Client: An arginine on a strand near the end of my target sits against the CDR3 loop of my nanobody. The target is a UPF0033 domain-containing protein from Betaproteobacteria.

Target sequence: MSENPIEVELDAIGQKCPMPLLSTKKALRNIEKGQILKIIATDKNAVKDLKAFCEYTDHEFIDDRSENETFIIRILKG

Starting nanobody: QVQLQESGGGLEQAGDSLRLSCAASGLTSSRYLDGWFRQAPGKEREFVAYIISRTGKTYYTNSVKGRFTISRDNAKNTVYLQMNSLKPEDTAVYYCARLELSYSRSSRPSPLYWGQGTQVTVSS

Here is the predicted structure of the unmutated complex.
């Protein structure tokens, strides 16, 4: 079977509000239901914005963490 | 580093129930997602269910909602898939998987571990 990875990465380093959200919306359209989008962001508002976005959609906010001023956010495509 | 071993597959009649187990061993973080996937002959592997280690929150593909339940026994480091009201369409090789959520960054993919699969066959 050809590869259908569980996790797809989106590089949003250096993007500032609202670009991480817009990039995330675009990336979610390009992946399949059940895949997980891993967003790497540096904008301090990205976590809050993406949590709010998920609450208005069928997508599920899985997890966030920060390391070295970088935020790692995972969303399940709903 | 993480080894996953499924068990519990078999031949069932439509309407029956079956419970799959996935025992995990090896070193892992406290932040991971366990899941079940299935692959029917000639089809792509599809997501069935996920469970998040830290929160216990679960997610299901639409075709199994209300029939399948994913759960986890932390003491045994084992994840289960309870499959009720089985249908012939559930026939597939079922794989467990663990995605590590502790990686902080980089172009590297998060580590993903797969079991070897267990066959579930549901006859009509």
């Amino acid at each position: 079977m050809s590869e259908n990875p569980i996790e797809v990465e989106l590089d949003a380093i250096g993007q500032k509000c609202p670009m991480p959200l817009l990039s995330t919306k675009k990336a979610l359209r390009n992946i399949e239901k059940g895949q997980i989008l891993k967003i790497i962001a540096t904008d301090k508002n990205a976590v809050k914005d993406l949590k709010a976005f998920c609450e208005y959609t069928d997508h599920e906010f899985i997890d966030d963490r920060s390391e070295n001023e970088t935020f790692i956010i995972r969303i399940l495509k709903g | 580093q993480v080894q996953l071993q499924e068990s519990g597959g078999g031949l069932e009649q439509a309407g029956d129930s079956l419970r799959l187990s996935c025992a995990a061993s090896g070193l892992t973080s406290s932040r991971y997602l366990d899941g079940w996937f299935r692959q029917a002959p000639g089809k792509e592997r599809e997501f069935v269910a996920y469970i998040i280690s830290r929160t216990g929150k679960t997610y299901y593909t639409n075709s199994v909602k209300g029939r399948f339940t994913i759960s986890r026994d932390n003491a045994k480091n084992t994840v289960y898939l309870q499959m009720n009201s089985l249908k012939p369409e559930d026939t597939a090789v079922y794989y467990c998987a663990r995605l590590e959520l502790s990686y902080s960054r980089s172009s590297r993919p998060s580590p993903l571990y797969w079991g070897q699969g267990t066959q579930v066959t549901v006859s009509s």

What surrounds that arginine?

Consultant: It is Arg74, numbering each chain sequentially rather than by an antibody scheme. The target's binding face is mostly strands, mixing charged residues such as Glu7, Asp63 and Arg65 with hydrophobic ones such as Ile36 and Ile62. All structures and binding effects here are computed, not measured. Each mutant is compared with the parent, the best design so far.

Client: What does Ser102→Thr, in CDR3, do to complex formation?

Consultant: Complex formation is predicted to be favoured. Serine's backbone hydrogen-bonds to target Arg65; threonine instead bonds to Lys38 and, through its backbone, to Arg74. Binder Glu44 loses touch with target Met1. Threonine's branched side chain may steady an extended backbone. This becomes the parent.

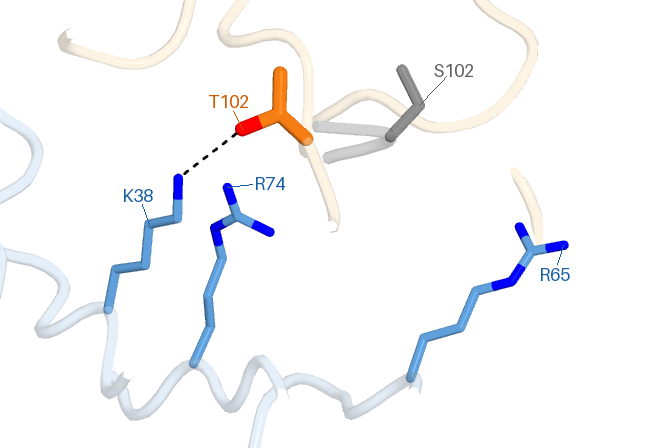
Ser102→Thr, with the old side chain gray, the new one orange, and target Lys38, Arg65 and Arg74 blue. Each close-up shows one of several predicted models, with close polar atoms joined by dashes; the text goes by what most predictions agree on, which may be fewer bonds.

Client: Would Ser106→Val, also in CDR3, hurt how the nanobody sticks?

Consultant: No, likely no real effect. Serine only grazes target Glu9, Lys38 and Ile40, and valine finds no lasting partner, although binder Ser107 gains a hydrogen bond to Glu9. The parent stays.

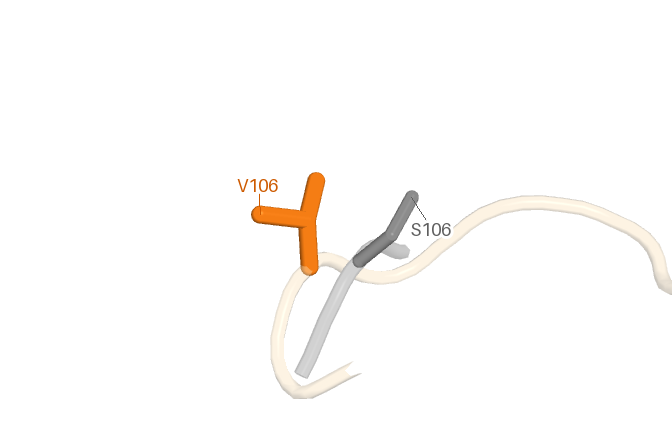
Ser106→Val, with no target residue near enough to be drawn.

Client: Is Ile52→Leu something I'd regret ordering?

Consultant: Not really; predicted binding is about the same. Both side chains rest on target Ile62 from CDR2, so this hydrophobic contact seems to accept either shape. Isoleucine stays.

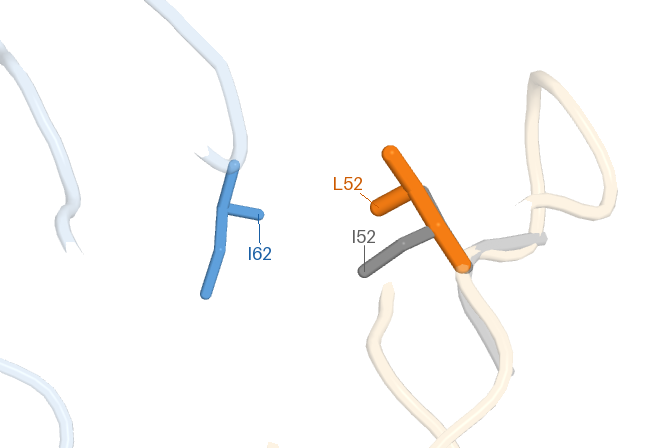
Ile52→Leu beside target Ile62.

Client: Is it true that Tyr103→Phe would leave binding unaffected?

Consultant: Yes, essentially unaffected in the prediction. This CDR3 tyrosine hydrogen-bonds to target Asp63 and lies against Asp63, Arg65 and Ile72. Phenylalanine gives up that bond but covers Arg65, Ser66, Glu67, Thr70 and Ile72, suggesting that the hydroxyl is dispensable. The parent keeps tyrosine.

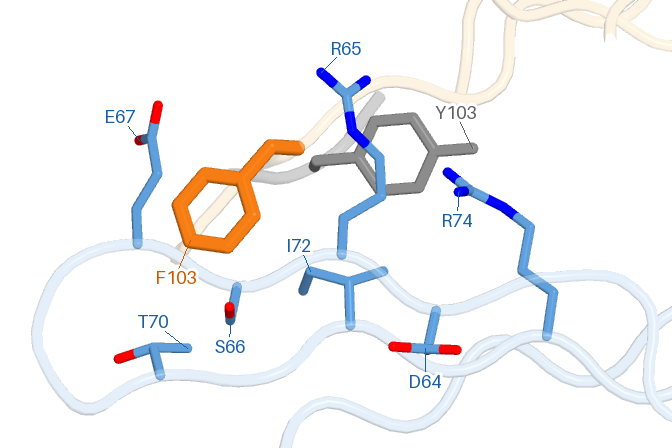
Tyr103→Phe among target Arg65, Ser66, Glu67, Thr70 and Ile72.

Client: What do you predict for Tyr103→Lys?

Consultant: Complex formation is predicted to be strongly disfavoured. No reliable binding arrangement emerges, so there are no new contacts to read. Plausibly, a flexible, positive chain cannot replace a flat ring against target Arg65 and Ile72.

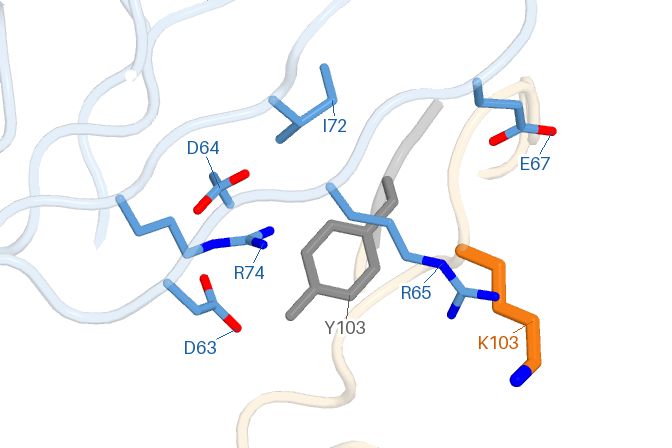
Tyr103→Lys laid onto the parent's pose, near target Asp63, Arg65 and Ile72.

Client: Would Thr102→Tyr hurt binding?

Consultant: Yes, it's predicted to hurt. Threonine's bonds to target Lys38 and Arg74 give way to a faint contact with Arg74. Binder Tyr103 also comes off Asp63, and binder Arg105 off Ile13. The ring may be too bulky for the loop to seat as before.

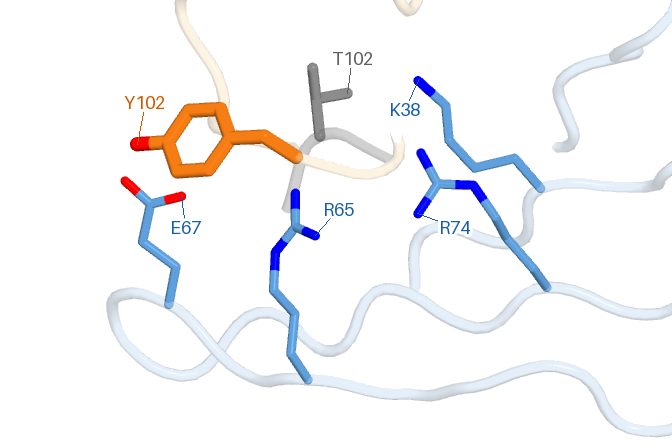
Thr102→Tyr near target Lys38, Arg65 and Arg74.

Client: Would I regret Leu99→Tyr, in CDR3?

Consultant: Not really; binding is expected to hold about level. Leucine leans on target Glu7, whereas tyrosine hydrogen-bonds to Glu7 and Arg74 and reaches Ile36. However, binder Tyr50 loses Ile36 and Thr102 loses its bond to Lys38, so gains and losses may cancel. Leucine stays.

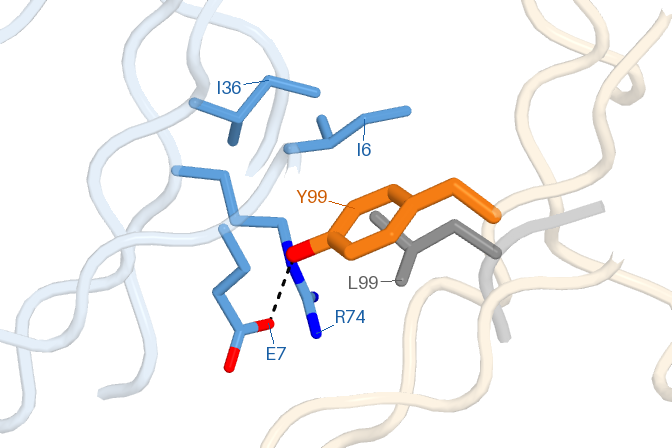
Leu99→Tyr near target Glu7, Ile36 and Arg74.

Client: Would Thr55→Asn/Ser107→Gly leave binding unaffected?

Consultant: No, predicted binding rises. Position 55, in CDR2, has no stable target contact either way. In CDR3, Ser107 only brushes target Glu9, while glycine bonds to it through the backbone, perhaps helped by its flexibility. Binder Arg31 also gains a bond to the backbone of Asp64, though Thr102 and Tyr103 lose theirs to Lys38 and Asp63. Neither substitution can be credited alone, and both enter the parent.

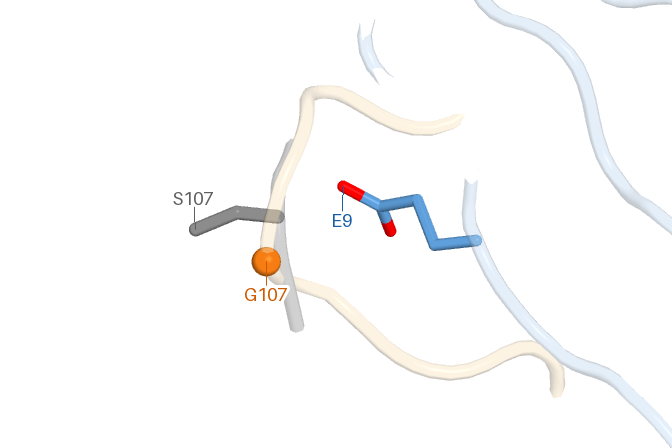
Ser107→Gly beside target Glu9.

Client: How does Thr102→Asp/Ser106→His affect complex formation?

Consultant: It is predicted to be disfavoured. Histidine keeps the hydrogen bond that Ser106 now makes to target Glu9 and adds packing against Ile13 and Ile40. Aspartate, despite the arginines nearby, loses threonine's backbone bond to Arg74 and hardly reaches Arg65. I suspect position 102, but the pair leaves that open.

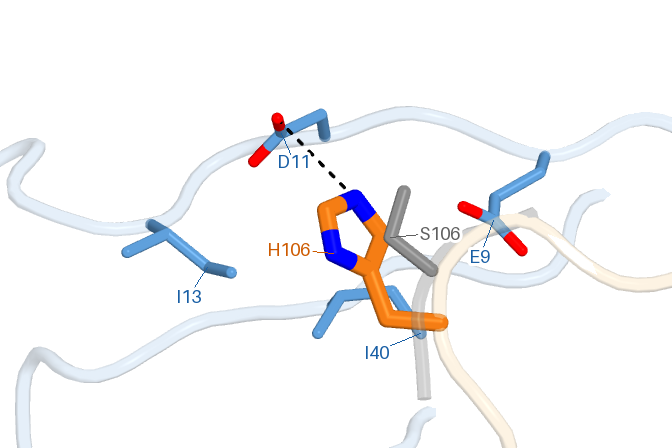
Ser106→His near target Glu9, Asp11, Ile13 and Ile40.

Client: Would Arg31→Lys/Thr102→Gly hurt the way it sticks?

Consultant: Yes, the prediction is weaker binding. Arg31, in CDR1, forms a salt bridge with target Asp63, bonds to the backbone of Asp64 and lies against Arg65 despite their like charges. Lysine keeps the charge but merely grazes Asp63, perhaps for want of arginine's broad bonding tip. Glycine loses the backbone bond to Arg74, so either substitution could be responsible.

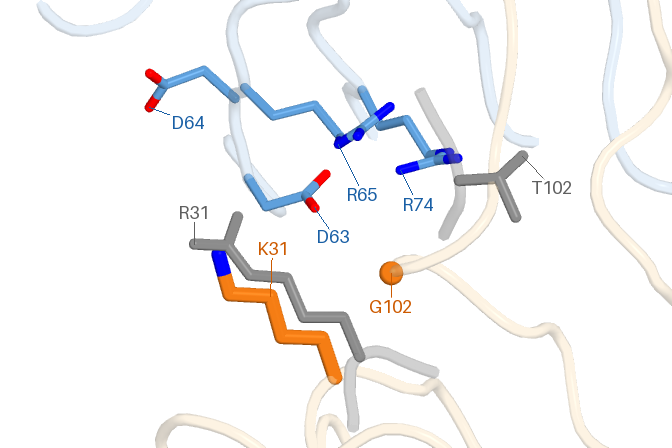
Arg31→Lys/Thr102→Gly near target Asp63, Asp64, Arg65 and Arg74.

Client: Is Arg31→Phe/Leu101→Val an order I'd regret?

Consultant: Probably; predicted binding gets much worse. Phenylalanine touches target Asp63 but can form neither the salt bridge nor the bond to Asp64. In CDR3, valine preserves leucine's packing against Asp63 and Arg74 and its backbone bond to Arg65. That points toward position 31, without clearing the shorter valine.

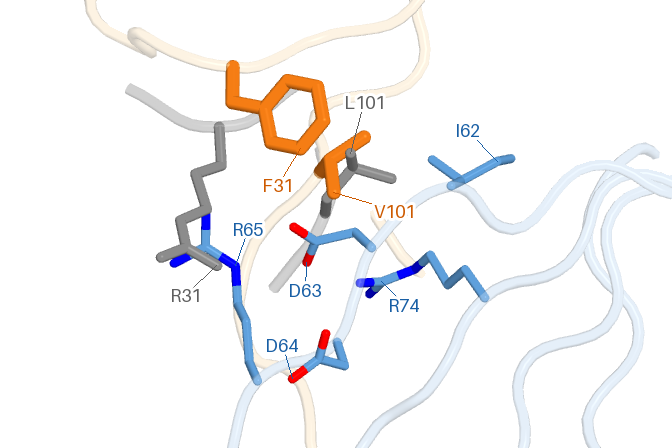
Arg31→Phe/Leu101→Val near target Asp63, Asp64, Arg65 and Arg74.

Client: Is it true that Ser106→Val would leave the current parent's binding unaffected?

Consultant: No, binding is predicted to rise. Valine trades serine's bond to target Glu9 for packing against Asp11, Ile13 and Ile40, and binder Glu44 gains a bond to Asn4. The same substitution was neutral earlier; perhaps the neighbouring Gly107 now lets valine reach those isoleucines. It is carried forward.

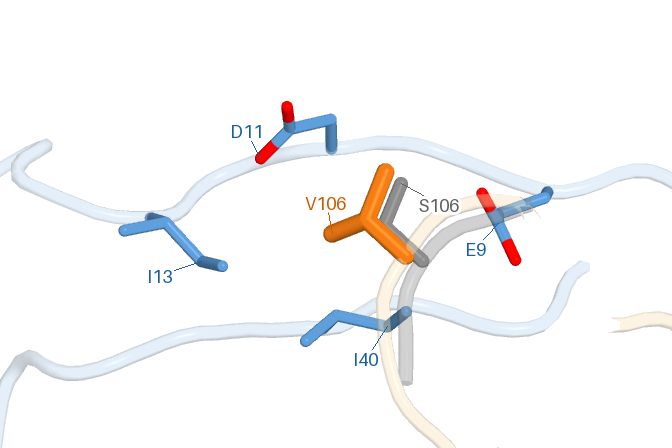
Ser106→Val near target Glu9, Asp11, Ile13 and Ile40.

Client: What is your prediction for Ser110→Gly, in CDR3?

Consultant: Complex formation is predicted to be heavily disfavoured. Serine hydrogen-bonds to both target Glu7 and Arg74, as suits a hydroxyl that can donate and accept. Glycine scarcely meets Glu7, and binder Arg31 also loses its hold on Asp63 and Asp64. The serine appears to anchor more than its own surroundings.

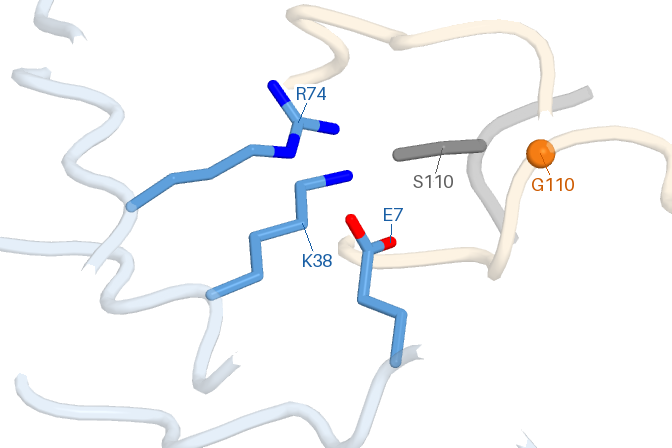
Ser110→Gly near target Glu7, Lys38 and Arg74.

Client: Would Ala97→Phe/Tyr103→Leu hurt binding?

Consultant: Yes, it's predicted to hurt badly. At the base of CDR3, phenylalanine presses on target Ile6, which alanine only skims. But where tyrosine spans Ser66, Glu67, Thr70 and Ile72, leucine meets just Arg65 and Glu67. Losing the ring is a plausible cause, though added bulk at 97 could contribute.

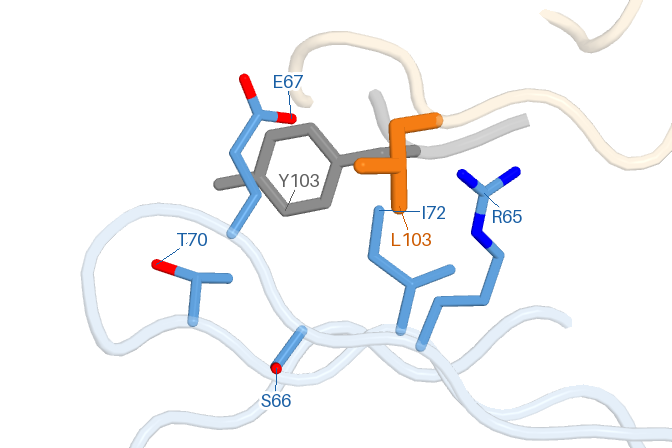
Tyr103→Leu near target Arg65, Ser66, Glu67, Thr70 and Ile72.

Client: Would I regret ordering Leu112→Ile?

Consultant: Probably; modelled binding gets far worse. Both CDR3 side chains touch target Ile6, so the local contact doesn't explain it. Elsewhere, binder Thr102 loses its backbone bond to Arg74, which Leu101 picks up, and Tyr103 leaves Glu67 and Thr70. Branching closer to the backbone may reshape the loop.

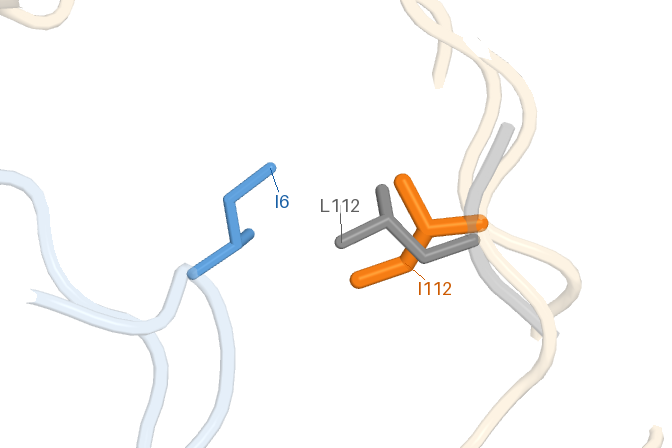
Leu112→Ile beside target Ile6.

Client: Is it true that Tyr103→Asn would make no difference?

Consultant: No, predicted binding drops sharply. Of the surface tyrosine covers, asparagine only grazes target Ile72. The nanobody shifts, and binder Arg31 and Leu101 lose contacts with Asp64 and Asp63, respectively. A small polar side chain seems unable to do the ring's job.

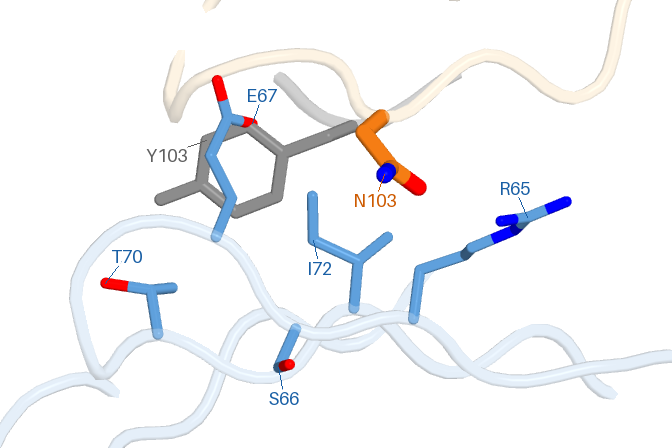
Tyr103→Asn near target Ser66, Glu67, Thr70 and Ile72.

Client: How does complex formation respond to Leu99→Ala?

Consultant: It is predicted to be strongly disfavoured. Leucine rests on target Glu7, while alanine makes no lasting contact, and binder Leu101 and Tyr103 lose Asp63 and Thr70, respectively. Since tyrosine was tolerated earlier, this position probably needs bulk to support the loop.

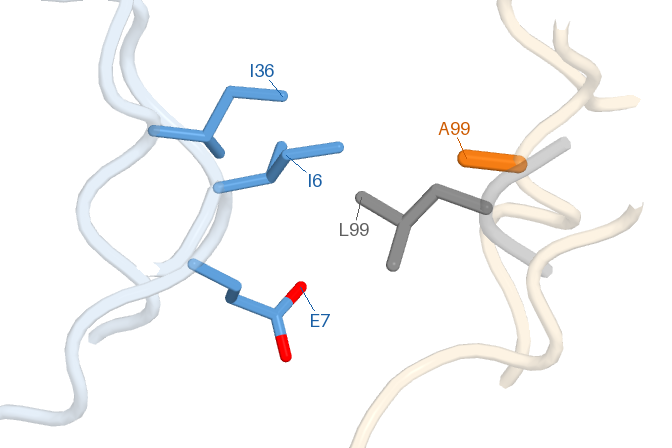
Leu99→Ala near target Ile6, Glu7 and Ile36.

Client: Would Tyr103→Lys hurt on this parent?

Consultant: Yes, it's predicted to hurt severely. Tyrosine lies across target Ser66, Glu67, Thr70 and Ile72, but with lysine the complex again has no dependable arrangement. The substitutions gained since apparently cannot make up for the ring.

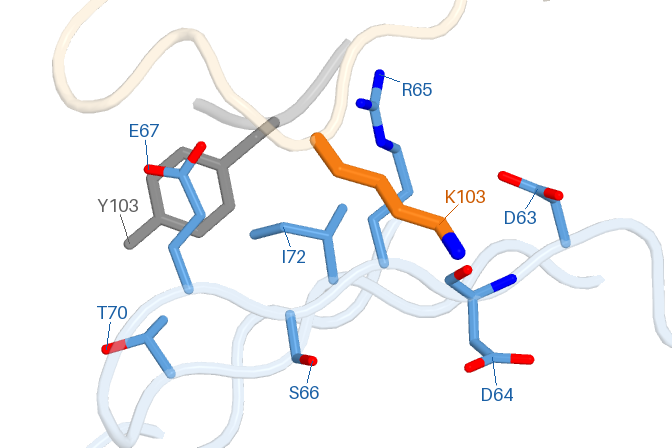
Tyr103→Lys laid onto the parent's pose, near target Ser66, Glu67, Thr70 and Ile72.

Client: Which design comes out best?

Consultant: The one carrying Thr55→Asn/Ser102→Thr/Ser106→Val/Ser107→Gly. It is predicted to bind far better than the starting nanobody, with a confidently modelled interface.

Final sequence: QVQLQESGGGLEQAGDSLRLSCAASGLTSSRYLDGWFRQAPGKEREFVAYIISRNGKTYYTNSVKGRFTISRDNAKNTVYLQMNSLKPEDTAVYYCARLELTYSRVGRPSPLYWGQGTQVTVSS

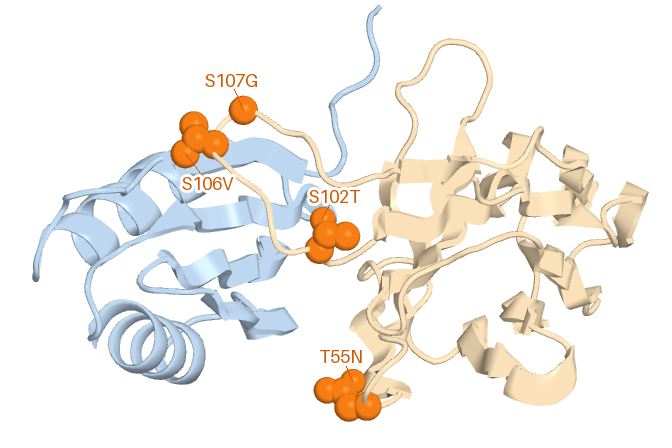
The final complex, with the target pale blue, the binder pale orange and the side chains that differ from the start as orange spheres.

Client: So what does this target want from a binder?

Consultant: The predictions favour a well-seated CDR3. That means an aromatic ring at binder position 103 over target Glu67, Thr70 and Ile72, serine at 110 bridging Glu7 and Arg74, and threonine at 102 with its backbone bonded to Arg74. They favour bulk at 99, leucine at 112 against Ile6, and valine at 106 against Ile13 and Ile40, which helps in the design carrying Asn55 and Gly107.

Outside CDR3, isoleucine or leucine at 52 suits target Ile62. Arginine at 31 looks worth keeping for Asp63, although its replacements always came with another substitution.

The predictions argue against lysine or asparagine at 103, tyrosine at 102, trimming 99 to alanine or 110 to glycine, and even the conservative-looking isoleucine at 112.